The target is a bacterial fatty acid kinase subunit A-like middle domain-containing protein.

Target sequence: MIEYKFDTQLLIEGKNLSEDDINEYITKNIEGDCLLAVGDEELIKIHFHTNTPWKVVEYCASLGEIYDIVIENMERQANGLKG

Starting nanobody, numbered sequentially along its chain: QVQLVESGGGLVQAGGSLRLSCAASGFTSSIQFMAWFRRAPGKEREFVAAIHWNRDFTFYTDSVKGRFTISRDHAKNTVSLQMNSLRPEDTAVYYCAASTPGYLSLKPEKYDYWGQGTRVTVSA

The two are predicted to dock like this:
């Protein structure tokens, strides 16, 4: 039922951030869906559904300071468990 | 060929509600996101809300959060925008849009297909 288990959300604070570059990198290099990367050159919000959330965190950490990191297992939540 | 047709616009007093509908024809499996944009008189188009066609994922611009709800109906190939607690600043032509990129964008240039628009006027 659920193809990508982890709802991965975080903020990136940095300099010269590009939402186009981030959206294109994640689309090309990390399997998932429901991608959102929006913001400006200093602050970008990330949302992504993926089975490899560590790849998202690693990439975003290379771009700036990451925080408000929330990763929830949607497959567990769909079965009434804590995600 | 994908075609999008909006309906449901009209004149309403502040505090009122409207429901916009967007009928899609020629819809392809490659379309990932449907969105509503709006253009106020003398302004550029701005993002209002988007919904993933297949997943439970929606996103709203801050000014409409809590007042507008985007939804979809796969059987009718429609996307709808329920607009509650309307304000005069919501007055605009509302456009339905669809995109094939695998990510949600707030930028109009990332959307490949557009409707002709439906006018919403909110009087004080």

Nothing here is measured: all structures and effects on binding are computed predictions.

## Design 1: F57W

Does the nanobody bind the target better with F57W? No, predicted binding is about the same. Both rings at this CDR2 position rest against target C34, L36 and H47. Tryptophan adds a hydrogen bond to H47 without evident benefit, so the starting design remains the baseline.

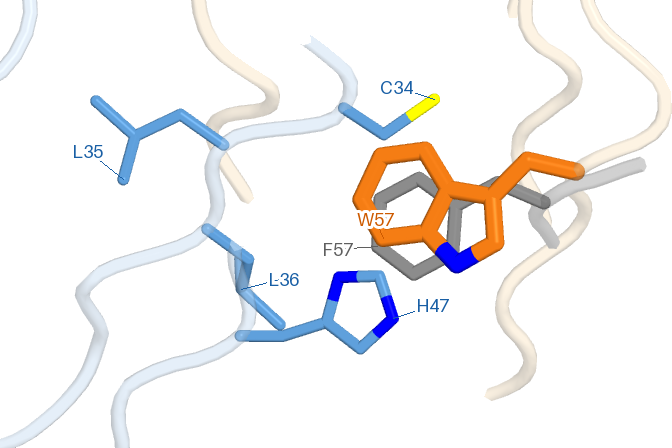
F57W, with the old side chain gray, the new one orange, and target C34, L35, L36 and H47 blue. Only one of the repeated predictions is pictured each time, with dashes for its possible hydrogen bonds; the discussion ignores those that don't recur across predictions.

## Design 2: F59Y

Does F59Y compromise binding? No, modelled binding is intact, at about the same level. Either ring at this CDR2 position touches target L36, and the added hydroxyl gains no partner. Elsewhere, binder Y103 picks up a hydrogen bond to target E24. The edit is not kept.

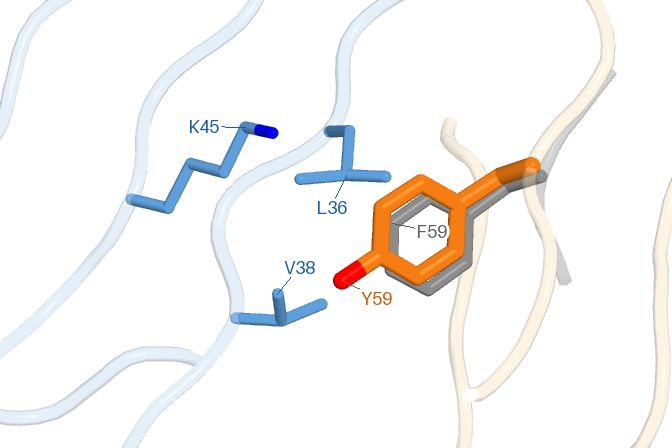
F59Y beside target L36, V38 and K45.

## Design 3: F57W and P101L

Is binding better after F57W and P101L, or not? Better, the model predicts. W57 keeps the contacts with target C34, L36 and H47 and adds L35, while binder position 101, in CDR3, has no lasting target contact before or after.

Since F57W alone changes little, P101L probably contributes, by itself or with the tryptophan. Replacing a rigid proline may let the loop settle differently, though the contacts don't show this. Both edits enter the baseline.

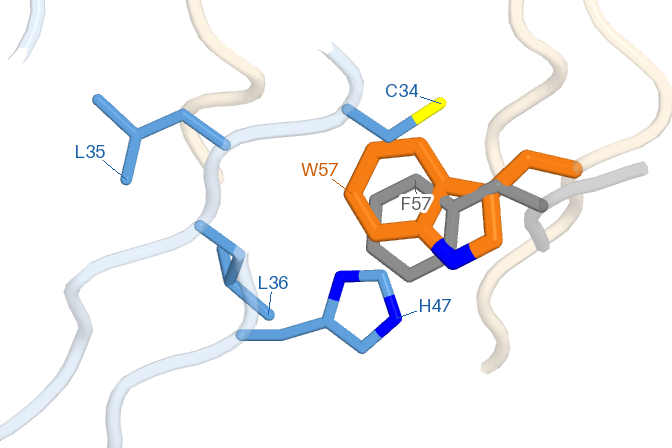
F57W beside target C34, L35, L36 and H47.

## Design 4: F33Y

Does the nanobody bind better with F33Y? Yes, predicted binding improves. In CDR1, F33 has no consistent target contact, whereas Y33 grazes target D33, C34 and L35. Binder H52 also gains contact and a hydrogen bond with target D33, while binder W57 loses L35. The hydroxyl may extend the ring's reach and help position its neighbors. Y33 joins the baseline.

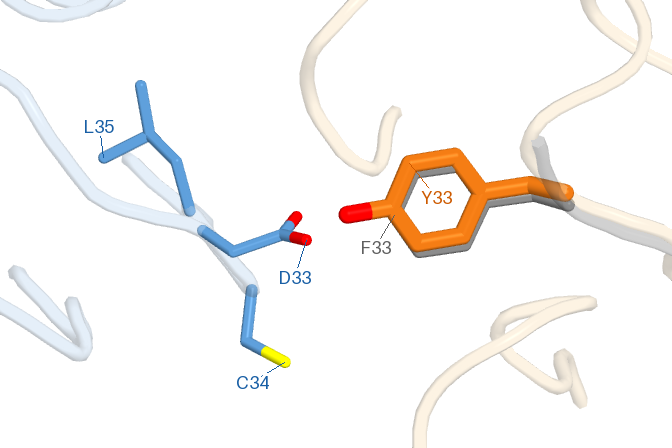
F33Y beside target D33, C34 and L35.

## Design 5: R55S and W57F

Do R55S and W57F compromise binding? Yes, it is predicted to weaken. In CDR2, R55 forms salt bridges with target E3 and D33 and lies against D33 and C34; serine only brushes C34. F57 keeps the tryptophan's partners, but binder H52 loses its hydrogen bond to D33. This design alone cannot divide the cost between the edits, and neither is kept.

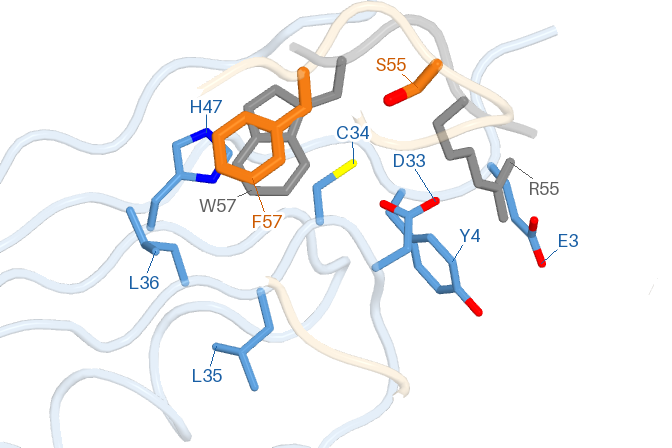
R55S and W57F beside target E3, D33, C34, L36 and H47.

## Design 6: K107N

Is binding better after K107N, or not? It is not; the prediction is far worse. K107, in CDR3, lies against target E19 and forms salt bridges with E19 and D20. The shorter, neutral asparagine holds neither, and binder H52 also loses target D33. This acidic stretch of helix appears to need a long, positive side chain. The baseline keeps K107.

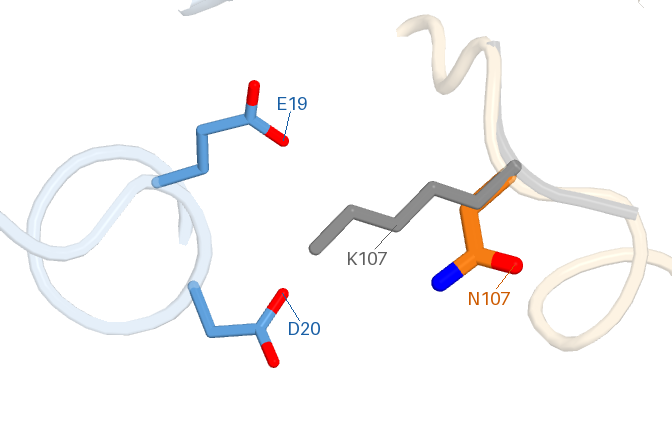
K107N beside target E19 and D20.

## Design 7: R55S

Does the nanobody bind better with R55S alone? No, computed binding is about the same. The salt bridges to target E3 and D33 disappear, as does binder H52's hydrogen bond. Binder Y33 gains a hydrogen bond to the backbone of target C34, which may compensate, and binder W57 trades target L36 for H49.

Those salt bridges therefore seem dispensable, and the loss in design 5 points to W57F, at least alongside S55. The baseline is unchanged.

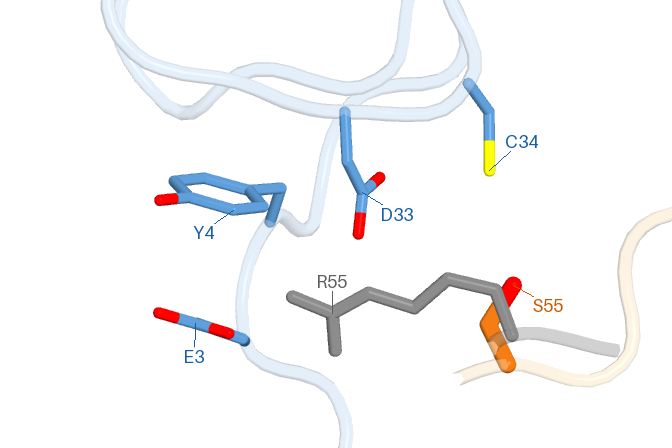
R55S beside target E3, Y4, D33 and C34.

## Design 8: W57S

Does W57S compromise binding? Yes, severely, according to the model. Serine hydrogen-bonds to target D33 but gives up the ring's contacts with C34, L36 and H47. The nanobody shifts: its H52 leaves target D33 and C34, while its Y103 gains a hydrogen bond to D20 and its L106 reaches L36. A small polar group apparently cannot replace a broad aromatic surface here, and W57 stays.

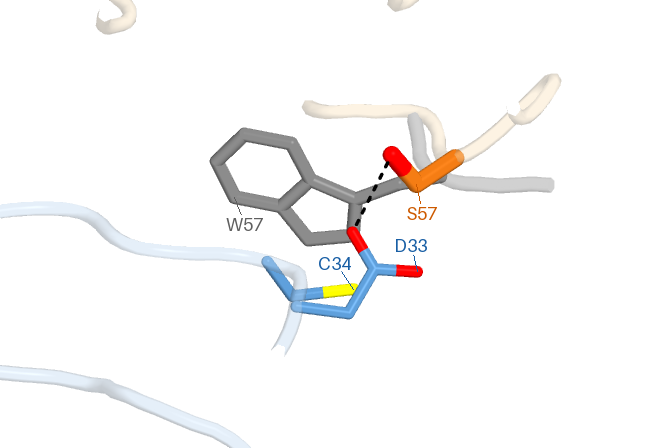
W57S near target D33 and C34, with the old binder laid onto the new pose.

## Design 9: L104E and K110R

Is binding better after L104E and K110R, or not? It is predicted to be far worse. In the baseline's CDR3, L104 touches target L36 and shares a backbone hydrogen bond with L35, while K110 forms a salt bridge with target D20.

The variant cannot be placed reliably, so its contacts are unknown. Putting a charge against a leucine seems more disruptive than exchanging two positive residues, but neither edit is tested alone. Both are dropped.

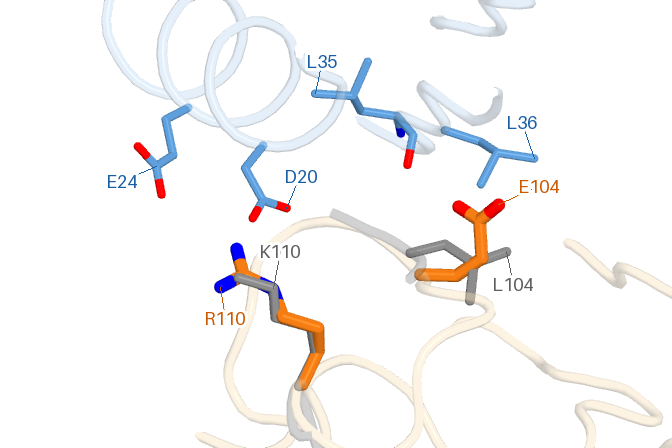
L104E and K110R laid onto the earlier pose, near target D20, E24, L35 and L36.

## Design 10: Y33S

Does the nanobody bind better with Y33S? No, predicted binding is much worse. Binder Y33 only skims target D33, C34 and L35, yet with serine the model finds no convincing arrangement. Such light contacts don't explain so large a loss; the ring may support the surrounding binding loops. Y33 is retained.

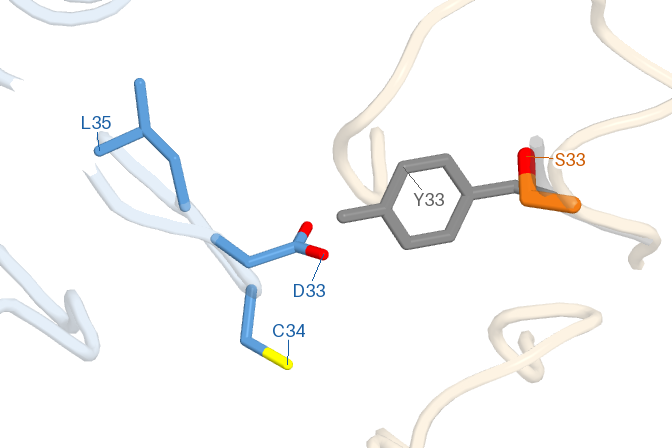
Y33S laid onto the earlier pose, near target D33, C34 and L35.

## Design 11: Y103G

Does Y103G compromise binding? Yes, modelled binding falls sharply. Y103, in CDR3, sits against target N23 and L35, and the glycine variant has no dependable placement. Glycine removes the side chain and frees the backbone, and either effect could matter. The baseline keeps Y103.

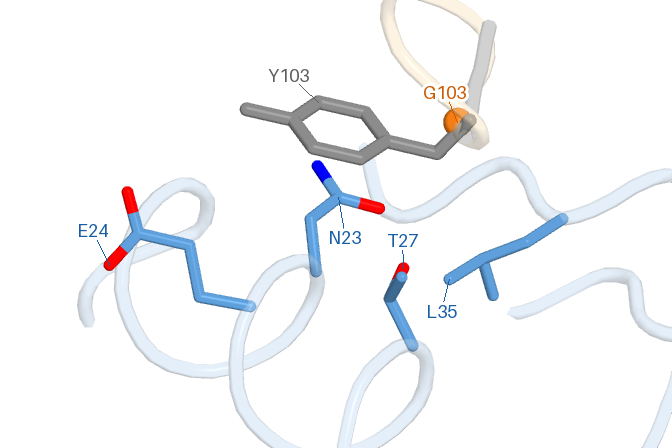
Y103G laid onto the earlier pose, near target N23, E24, T27 and L35.

## Design 12: G102R

Is binding better after G102R, or not? Better, yes, by prediction. In CDR3, G102 makes only glancing contact with target T27 and L35. Arginine settles against T27, on a helix, and binder L106 gains contact with target L36. No new salt bridge appears, so the benefit may come from added surface or a less flexible loop. R102 enters the baseline.

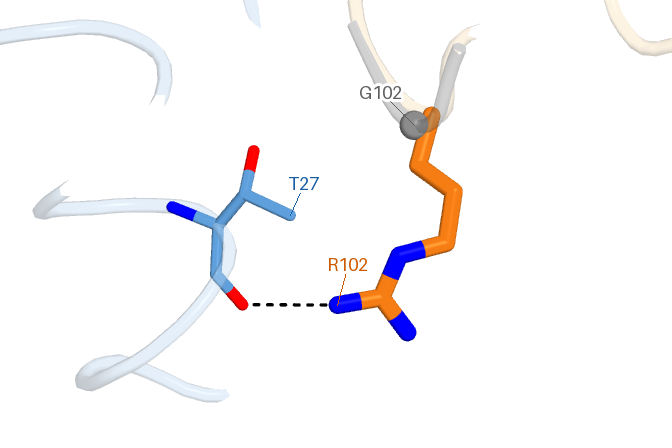
G102R beside target T27.

## Design 13: R55D

Does the nanobody bind better with R55D? No, it is expected to bind worse. Aspartate forfeits the salt bridges to target E3 and D33 and puts a negative charge near D33, while binder L106 loses target L36. Serine loses the same bridges at little cost in an earlier baseline, so repulsion is the likelier cause. R55 stays.

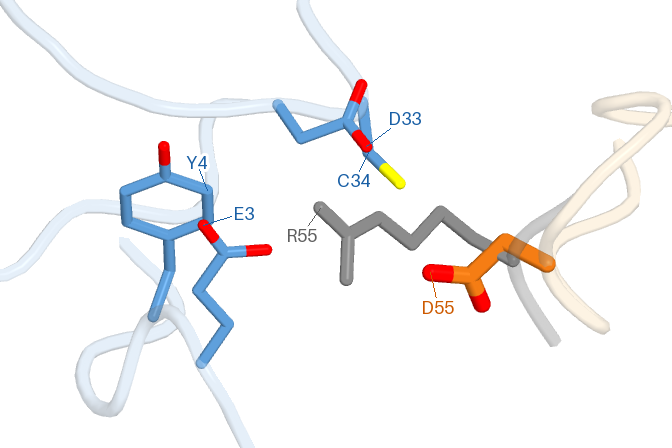
R55D beside target E3, Y4, D33 and C34.

## Design 14: H52N and W57H

Do H52N and W57H compromise binding? Yes, the predicted loss is large. In CDR2, N52 keeps the hydrogen bond to target D33 and the contact with C34, but no longer nestles against D33. H57 still touches target C34 and H47, but loses L36 and the hydrogen bond to H47.

Binder L106 also leaves target L36, and binder K107 fits less closely against target E19. The smaller side chains may leave the interface underfilled, though their effects cannot be separated. Neither is kept.

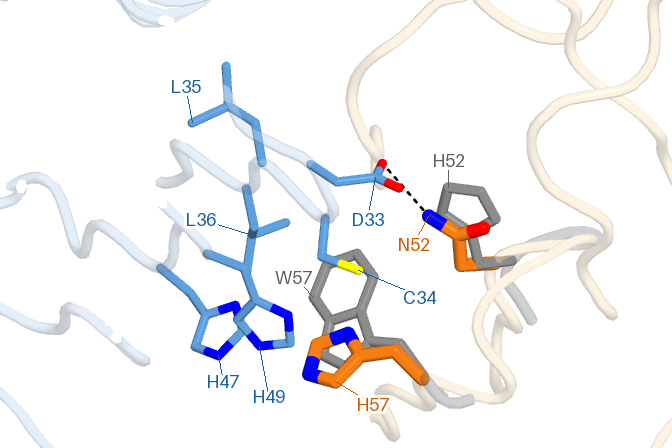
H52N and W57H beside target D33, C34, L36 and H47.

## Design 15: Y103D

Is binding better after Y103D, or not? No, it is computed to be far worse. The ring that meets target N23 and L35 is gone, and the variant's position is uncertain. A short, charged side chain probably suits hydrophobic L35 poorly, although the glycine result shows that a loss needs no added charge. The baseline stands.

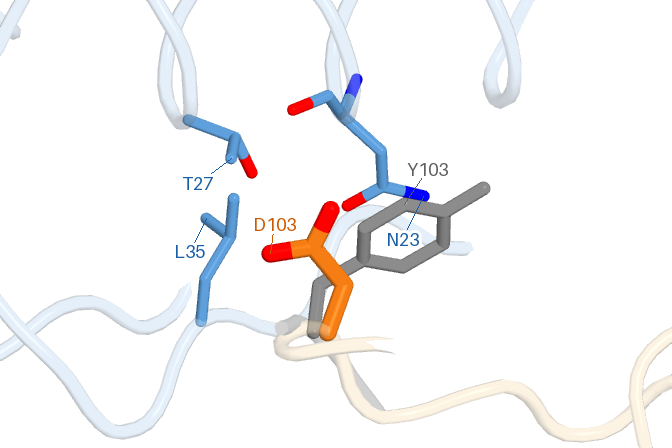
Y103D laid onto the earlier pose, near target N23, T27 and L35.

## Design 16: Y103N

Does the nanobody bind better with Y103N? No, predicted binding is far weaker. Asparagine is neutral and less flexible than glycine, yet again no trustworthy complex emerges. All three replacements remove the large ring lying against target N23 and L35, which is the simplest shared explanation. Y103 remains.

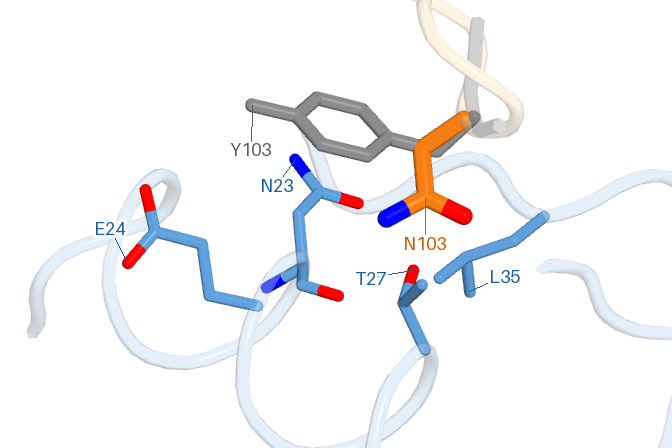
Y103N laid onto the earlier pose, near target N23, E24, T27 and L35.

## What the target wants

The best overall is design 12, which carries F33Y, F57W, P101L and G102R. It is predicted to bind far better than the start, with a confidently modelled interface.

Final sequence: QVQLVESGGGLVQAGGSLRLSCAASGFTSSIQYMAWFRRAPGKEREFVAAIHWNRDWTFYTDSVKGRFTISRDHAKNTVSLQMNSLRPEDTAVYYCAASTLRYLSLKPEKYDYWGQGTRVTVSA

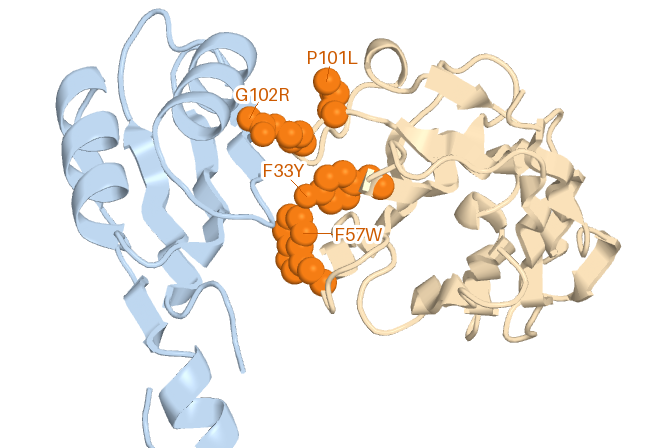
The final complex, with the target pale blue, the binder pale orange and the side chains that differ from the start as orange spheres.

The predictions favor large aromatic side chains around the target's C34–L36 stretch: tryptophan at binder position 57, against C34, L36 and H47, and tyrosine at 103, against N23 and L35. They also favor tyrosine at binder position 33, despite its light contact, and lysine at 107, facing target E19 and D20. Arginine at 102 helps beside target T27, and leucine at 101 is favored in combination with W57.

Binder H52, L104 and K110 are sensible to keep, though each is changed only in a paired edit. There is more freedom at binder position 59, which accepts phenylalanine or tyrosine, and at 55, which accepts arginine or serine. The predictions argue against small side chains at binder positions 33, 57 and 103, losing the positive charge at 107, and placing a negative charge at 55, next to target D33.